Designing a nanobody against phosphomevalonate dehydratase

The target was the small subunit of phosphomevalonate dehydratase, or possibly one domain of it, with this sequence: MRIAGRPVSEGVARGQVLLSREPITFFGGVDPKTSEVVEPSHPLKGEKLAGKILVFPHSKGSTVGSYVLLRMAKRGVAPAGVVTVRPDEVVIIGCIISGIPSMTGIDEASLGKIRPGSLAEIRVGRSHAELVLYE

The site centered on a helical surface, where the acidic E89 sat beside the hydrophobic I92, I93, I96 and I97. Nearby lay a strand carrying R6, P7 and V8, and loops carrying R86, P87 and R126.

The binder began as this nanobody: QWQLVESGGGLVQAGGSLRLSCTASGFTSRPLYTGWYRQTAGNEREWVAFIISGGNTFYADSVKGRFTISRDNAKNTVYLQMNSLKPEDTAVYYCATLRREGGDIRMYWGQGTPVTVSS

Structure prediction before any mutation:
Amino acid sequence: MRIAGRPVSEGVARGQVLLSREPITFFGGVDPKTSEVVEPSHPLKGEKLAGKILVFPHSKGSTVGSYVLLRMAKRGVAPAGVVTVRPDEVVIIGCIISGIPSMTGIDEASLGKIRPGSLAEIRVGRSHAELVLYE
Amino acid sequence: QWQLVESGGGLVQAGGSLRLSCTASGFTSRPLYTGWYRQTAGNEREWVAFIISGGNTFYADSVKGRFTISRDNAKNTVYLQMNSLKPEDTAVYYCATLRREGGDIRMYWGQGTPVTVSS
């Protein structure tokens, strides 16, 4: 299955999909040392983002959340790629400064079609972006 | 010393148009990102539109279809064309640019240009 989107940060990466239907709070909701989701009520609490193709609707919370992504990248525990439904400042800035391949503007209905844990490849060029799901 | 100068703000009637300009000088790097933000008294600054280094543009839902961001790299200038203006668009508009200067990536801000939309 291939899901089209809009380029944010160029690159190609592979990883298992980590899917959330809920927004993610990076500042205060993700530990930058371990990549673990720590927000108490979040469905992904306890999951690590490191090496995953992270798929979620959009971020919430402080714009400082962009620097949480940077801190994870500097420690080698960042997501391998990031995919969102709606563009938001935190993800756009965070992925650009961290060099994390990223795309946005996927169809929200696609979240229901993605099998959690599927192997995926994110492919982001200058004018084209797609998420390729295997299995 | 770097400068980031906004211009083009002013008073306009509802339904009218304005074009904001943001001219950068004194930076050593190309922009990774340039965007427009706006702020009303007592509220947090909100993003309006972005253009990233690859040329892709993004818009807040409240302005999509009415505002257009564009750039002229030869002039180091980013524009915000604001059409079909509403009283709710009244704010101070800020230009911001994300750049790597001296090994650090930072957001640099202009001083702002006021926009008033009268009904």

Its binding loops are called CDR1, CDR2 and CDR3, and numbering is sequential along each chain. All structures and binding effects described here came from computation, not from experiment.

The first mutant combined I52F, N56M and L98M. In CDR2, I52 had touched target V8 and I96, and N56 had hydrogen-bonded to the target's P7 backbone. In CDR3, L98 had rested on target I97. The result was a predicted loss. F52 traded target V8 for I92, M56 lay against P7 and V8 without the hydrogen bond, and M98 shifted to I93. Binder F58 also lost target P87 and T104, suggesting that the new side chains disturbed neighboring packing.

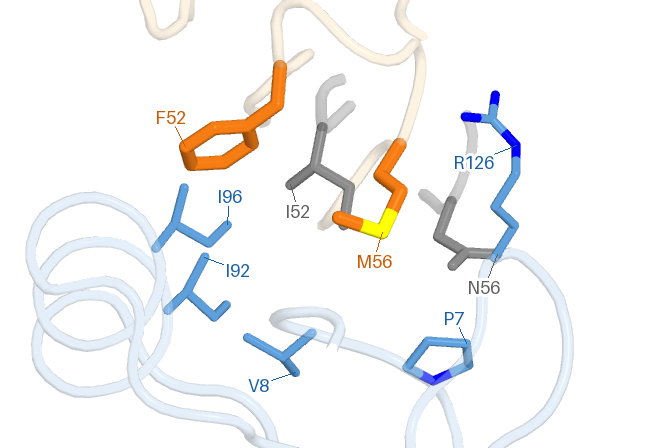
I52F and N56M are shown with old side chains in gray, new ones in orange, and target P7, V8, I92 and I96 in blue. Each close-up shows one of several predicted models, with close polar atoms joined by dashes; the text goes by what most predictions agree on, which may be fewer bonds.

The next mutant, again made from the start, paired F58T with L98W. F58 in CDR2 had spanned target R6, P87, I92 and T104, while L98 met I97. A large predicted loss followed, and the binder could not be placed reliably. Threonine may have offered too little hydrophobic surface, or tryptophan too much bulk.

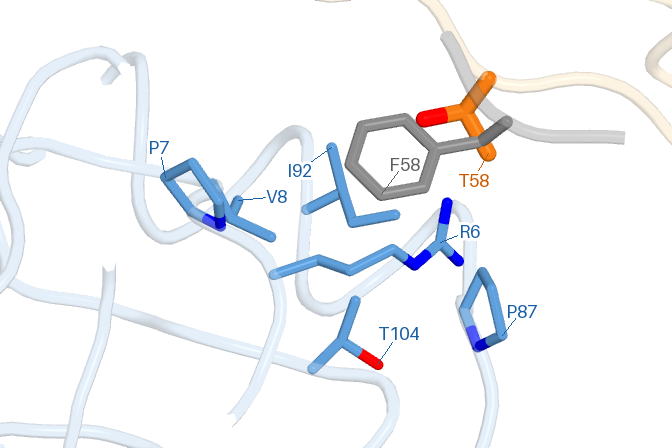
F58T is shown among target R6, P87, I92 and T104.

L32G, G54D and L98I were tried together. L32 in CDR1 had leaned on target I96, G54 in CDR2 had grazed R126, and L98 had met I97. This mutant was expected to be a much weaker binder, and it had no dependable pose. Removing the leucine side chain from beside the helix was one plausible cause, though none of the mutations was isolated.

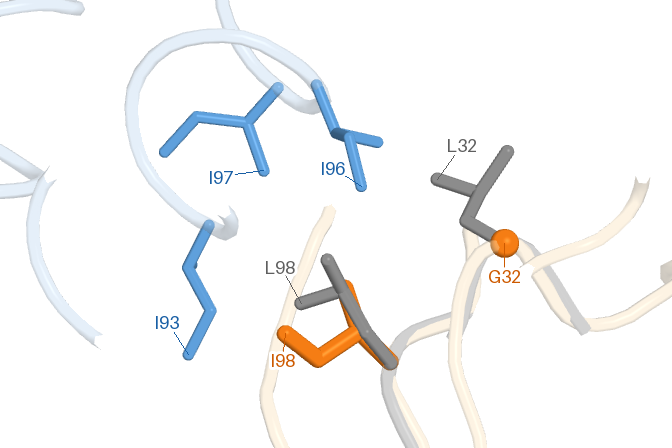
L98I and L32G are laid onto the earlier design's pose, near target I93, I96 and I97.

L32I and N56R changed the residues touching target I96 and the P7 backbone. The predicted loss was large. R56 hydrogen-bonded to the backbone of target P7, V8 and R126, but I32 only brushed I96, and binder I52, L98 and M107 each lost hydrophobic contact. Accommodating the long arginine may have cost more in packing than its hydrogen bonds returned.

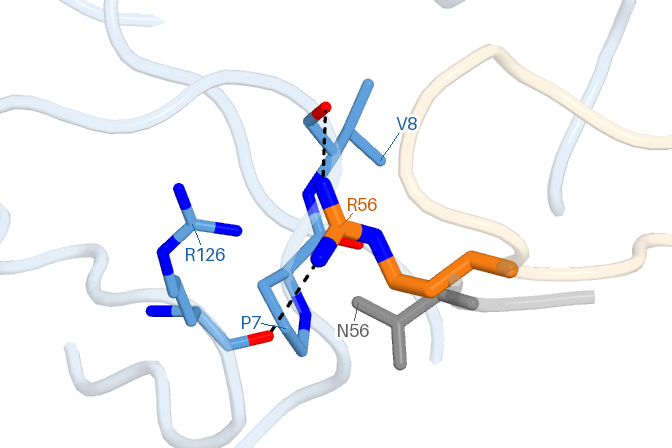
N56R is shown beside target P7, V8 and R126.

Y33F removed the hydroxyl from a CDR1 ring that lay against target I93. It brought a predicted gain and became the best design so far. F33 kept that contact, and binder F50 now reached I93 too. Since this mutation came alone, the credit belonged to it. A hydroxyl is costly to bury without a partner, so the bare ring probably suited the isoleucine patch better.

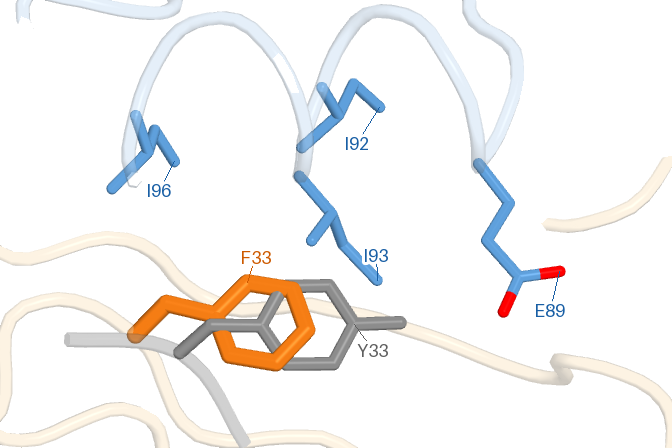
Y33F is shown with target E89, I92, I93 and I96.

On that background came F33M, F50L and G54W. F33 had touched target I93, F50 in CDR2 had covered E89, I92 and I93, and G54 had skimmed R126. Predicted binding was essentially unchanged, and the mutations were not kept. M33 held target I93, L50 retained E89 and I92, and W54 spread over V8, S9 and R126. However, the binder's framework Y37 lost its hydrogen bond to target E89, so gains and losses may have canceled.

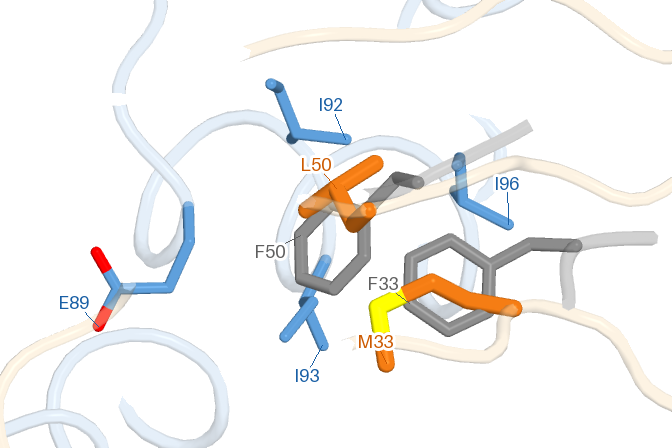
F50L and F33M are shown facing target E89, I92, I93 and I96.

F50N replaced the same ring over the helix, while T57A altered a CDR2 residue whose backbone hydrogen-bonded to target R6. The prediction stayed about level, leaving the Y33F design in place. N50 made only a glancing contact with target I92, suggesting that the ring was dispensable. A57 kept the bond to R6, as a backbone interaction can survive a change of side chain.

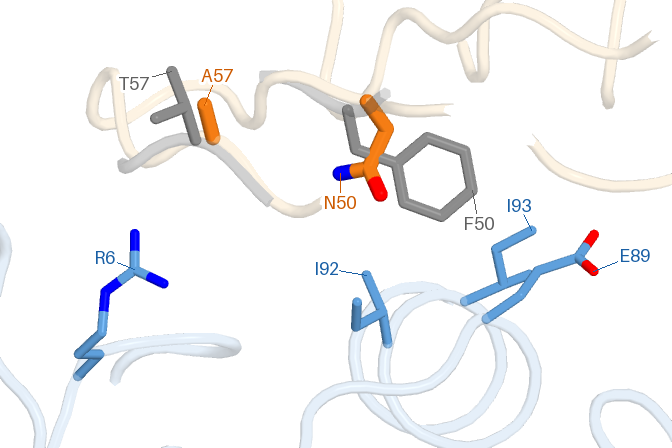
F50N and T57A are shown with target R6, E89, I92 and I93.

Another mutant carried T57F, F58Q and L98M. T57 had bonded to target R6, F58 had nestled among R6, V8, P87, I92 and T104, and L98 had touched I96 and I97. The outcome was a large predicted loss, with no trustworthy pose to inspect. As with F58T, a polar residue at the mostly hydrophobic spot around position 58 was a suspect, but both mutants also changed L98.

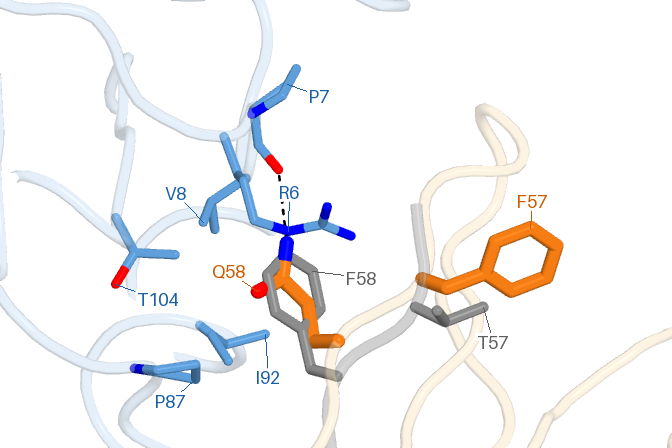
F58Q and T57F are shown near target R6, V8, P87, I92 and T104.

I52L and F58L put leucines where I52 had met target V8 and F58 had filled the space around P87 and I92. The mutant was expected to be a stronger binder, and both mutations joined Y33F in the best design so far. L52 kept target V8, L58 kept R6, P87 and I92, and the binder's framework W47 gained P87 and I92. A smaller but still hydrophobic residue at 58 may have let W47 settle closer.

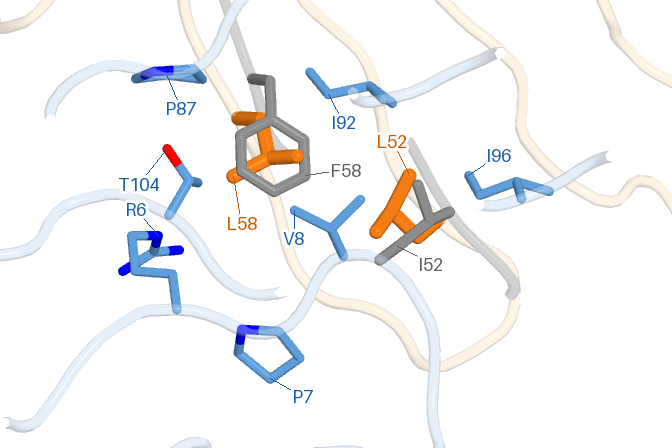
F58L and I52L are shown with target R6, V8, P87 and I92.

G54E and M107G altered two light contacts, that of G54 with target R126 and that of M107, in CDR3, with I93. Together they caused a large predicted loss. E54 reached target R126 but also sat close to the negatively charged E10. G107 had no lasting contact, and binder F33 lost its contact with target I96. Charge repulsion and reduced cover over the helix could both have contributed.

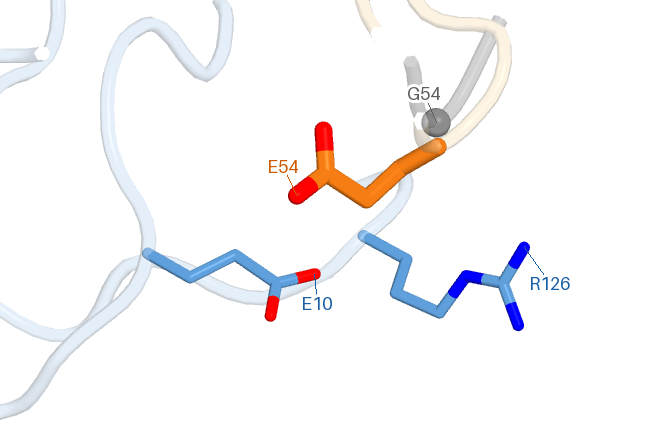
G54E is shown beside target E10 and R126.

F50W was then paired with I105M. F50 had rested on target I92, and I105 in CDR3 on target I97. A much weaker binder was predicted, and its pose was too uncertain for contacts to explain why. Since smaller residues had been tolerated at 50, the larger tryptophan may have crowded the helix, though I105M could not be ruled out.

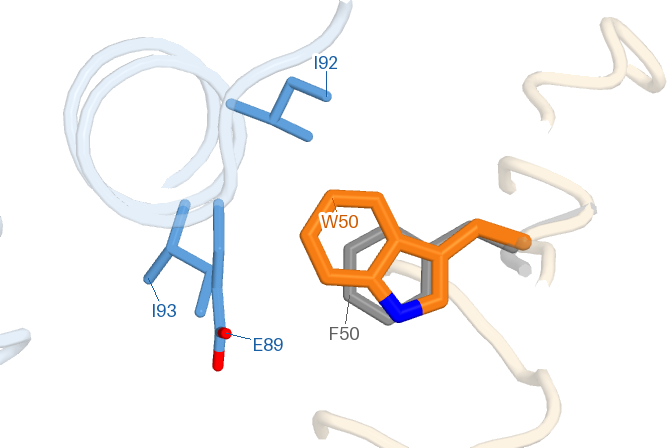
F50W is shown with target E89, I92 and I93.

R30S, L32I and N56T came next. R30 in CDR1 had no consistent partner, L32 lay on target I96, and N56 hydrogen-bonded to R6 and the P7 backbone. A predicted gain made this the best design so far, with all three carried forward. S30 remained free, I32 held target I96, and T56 fitted against R6 and P7, while the binder's framework D61 gained contact with R86. L32I had also appeared alongside N56R, so the contrast suggested that compact threonine suited the strand better than arginine, although the backgrounds differed.

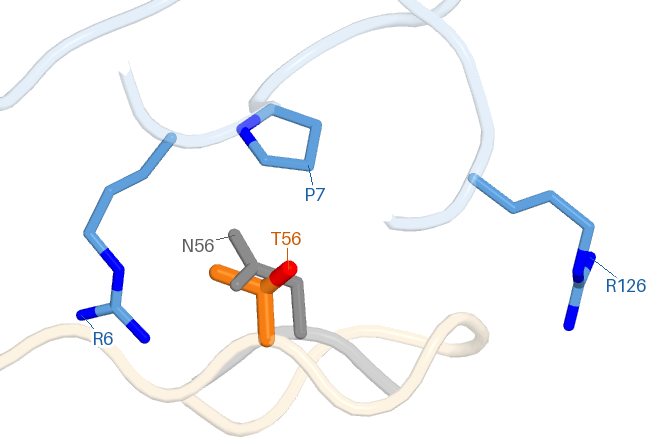
N56T is shown beside target R6, P7 and R126.

F33L, on its own, replaced the ring that now touched target I93 and I96. Predicted binding hardly moved, and phenylalanine stayed. L33 only grazed target I92, I93 and I96, but binder L98 and I105 settled against target I96 and I97, respectively, perhaps making up the difference.

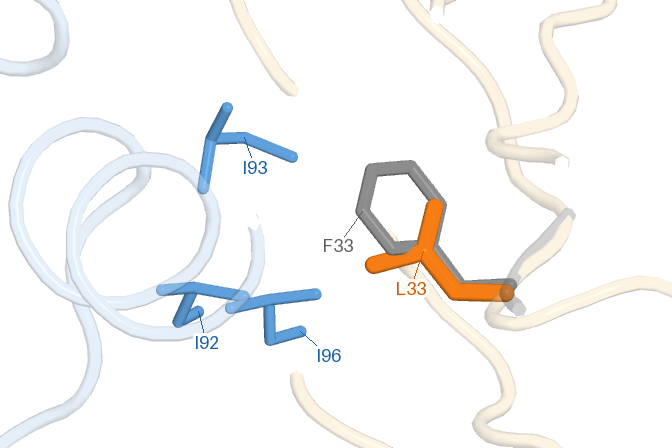
F33L is shown facing target I92, I93 and I96.

G54N, T56R and I105L were combined in another mutant. G54 had skimmed target R126, T56 had lain against R6 and P7, and I105 had brushed I97. There was a large predicted loss, and the binder adopted a different pose. N54 had no stable partner, R56 met target Y67, and L105 moved to P87, D88, E89 and I92, with a backbone hydrogen bond to R6. Arginine at 56 may again have fitted poorly beside the strand, though it was never tried alone.

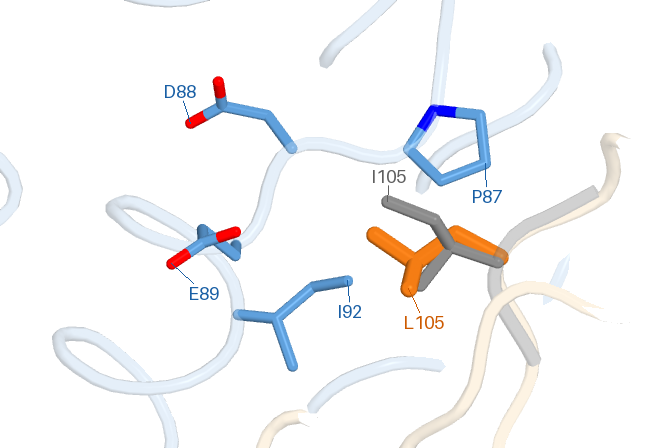
I105L is shown near target P87, D88, E89 and I92, with the old binder laid onto the new pose.

F33Y, G54R and T56R changed the ring on target I93 and I96, the glycine near R126, and the threonine on R6 and P7. This mutant was expected to be a far weaker binder, and no reliable pose emerged. It restored the hydroxyl whose removal had helped, and its new arginines may have been repelled by target R6 and R126.

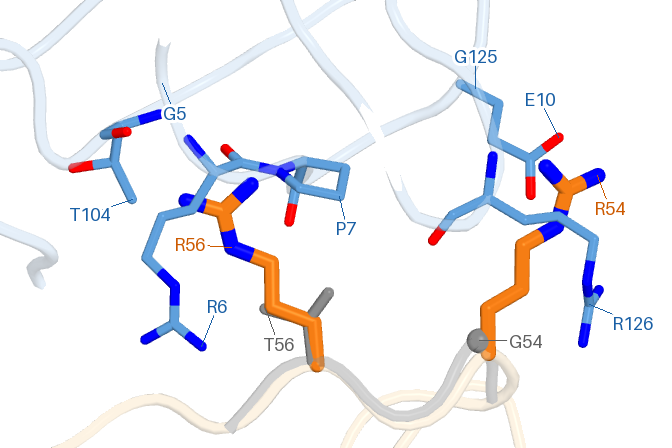
T56R and G54R are laid onto the earlier design's pose, near target R6, P7, E10 and R126.

The best design overall carried R30S, L32I, Y33F, I52L, N56T and F58L. It had a confidently modeled interface and was expected to be a much stronger binder than the start. Its sequence was: QWQLVESGGGLVQAGGSLRLSCTASGFTSSPIFTGWYRQTAGNEREWVAFILSGGTTLYADSVKGRFTISRDNAKNTVYLQMNSLKPEDTAVYYCATLRREGGDIRMYWGQGTPVTVSS

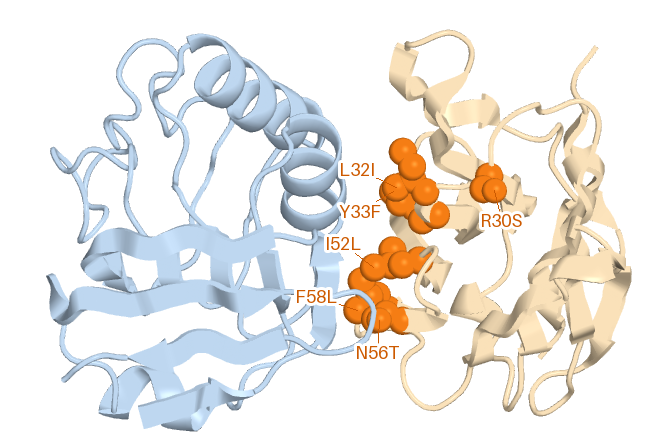
The final complex is shown with the target in pale blue, the binder in pale orange, and the side chains that differ from the start as orange spheres.

Against this target, the predictions favored hydrophobic cover for the helix, with binder I32 on target I96, F33 on I93 and I96, and M107 on I93. The clearest preference was for phenylalanine over tyrosine at 33. They also favored medium-sized hydrophobic residues at 52, against target V8, and at 58, which shared target P87 and I92 with binder W47, along with a compact residue at 56. Polar contacts completed the interface: binder Y37 hydrogen-bonded to target E89, D61 formed a salt bridge with R86, and the backbones of S53 and T57 bonded to R126 and R6.

The predictions disfavored mutants with arginine at 56, a charge at 54, a polar residue at 58, tryptophan at 50, glycine at 32 or 107, or any of the replacements tried for L98. Those mutations always came with others, so each remained a suspect rather than an established cause.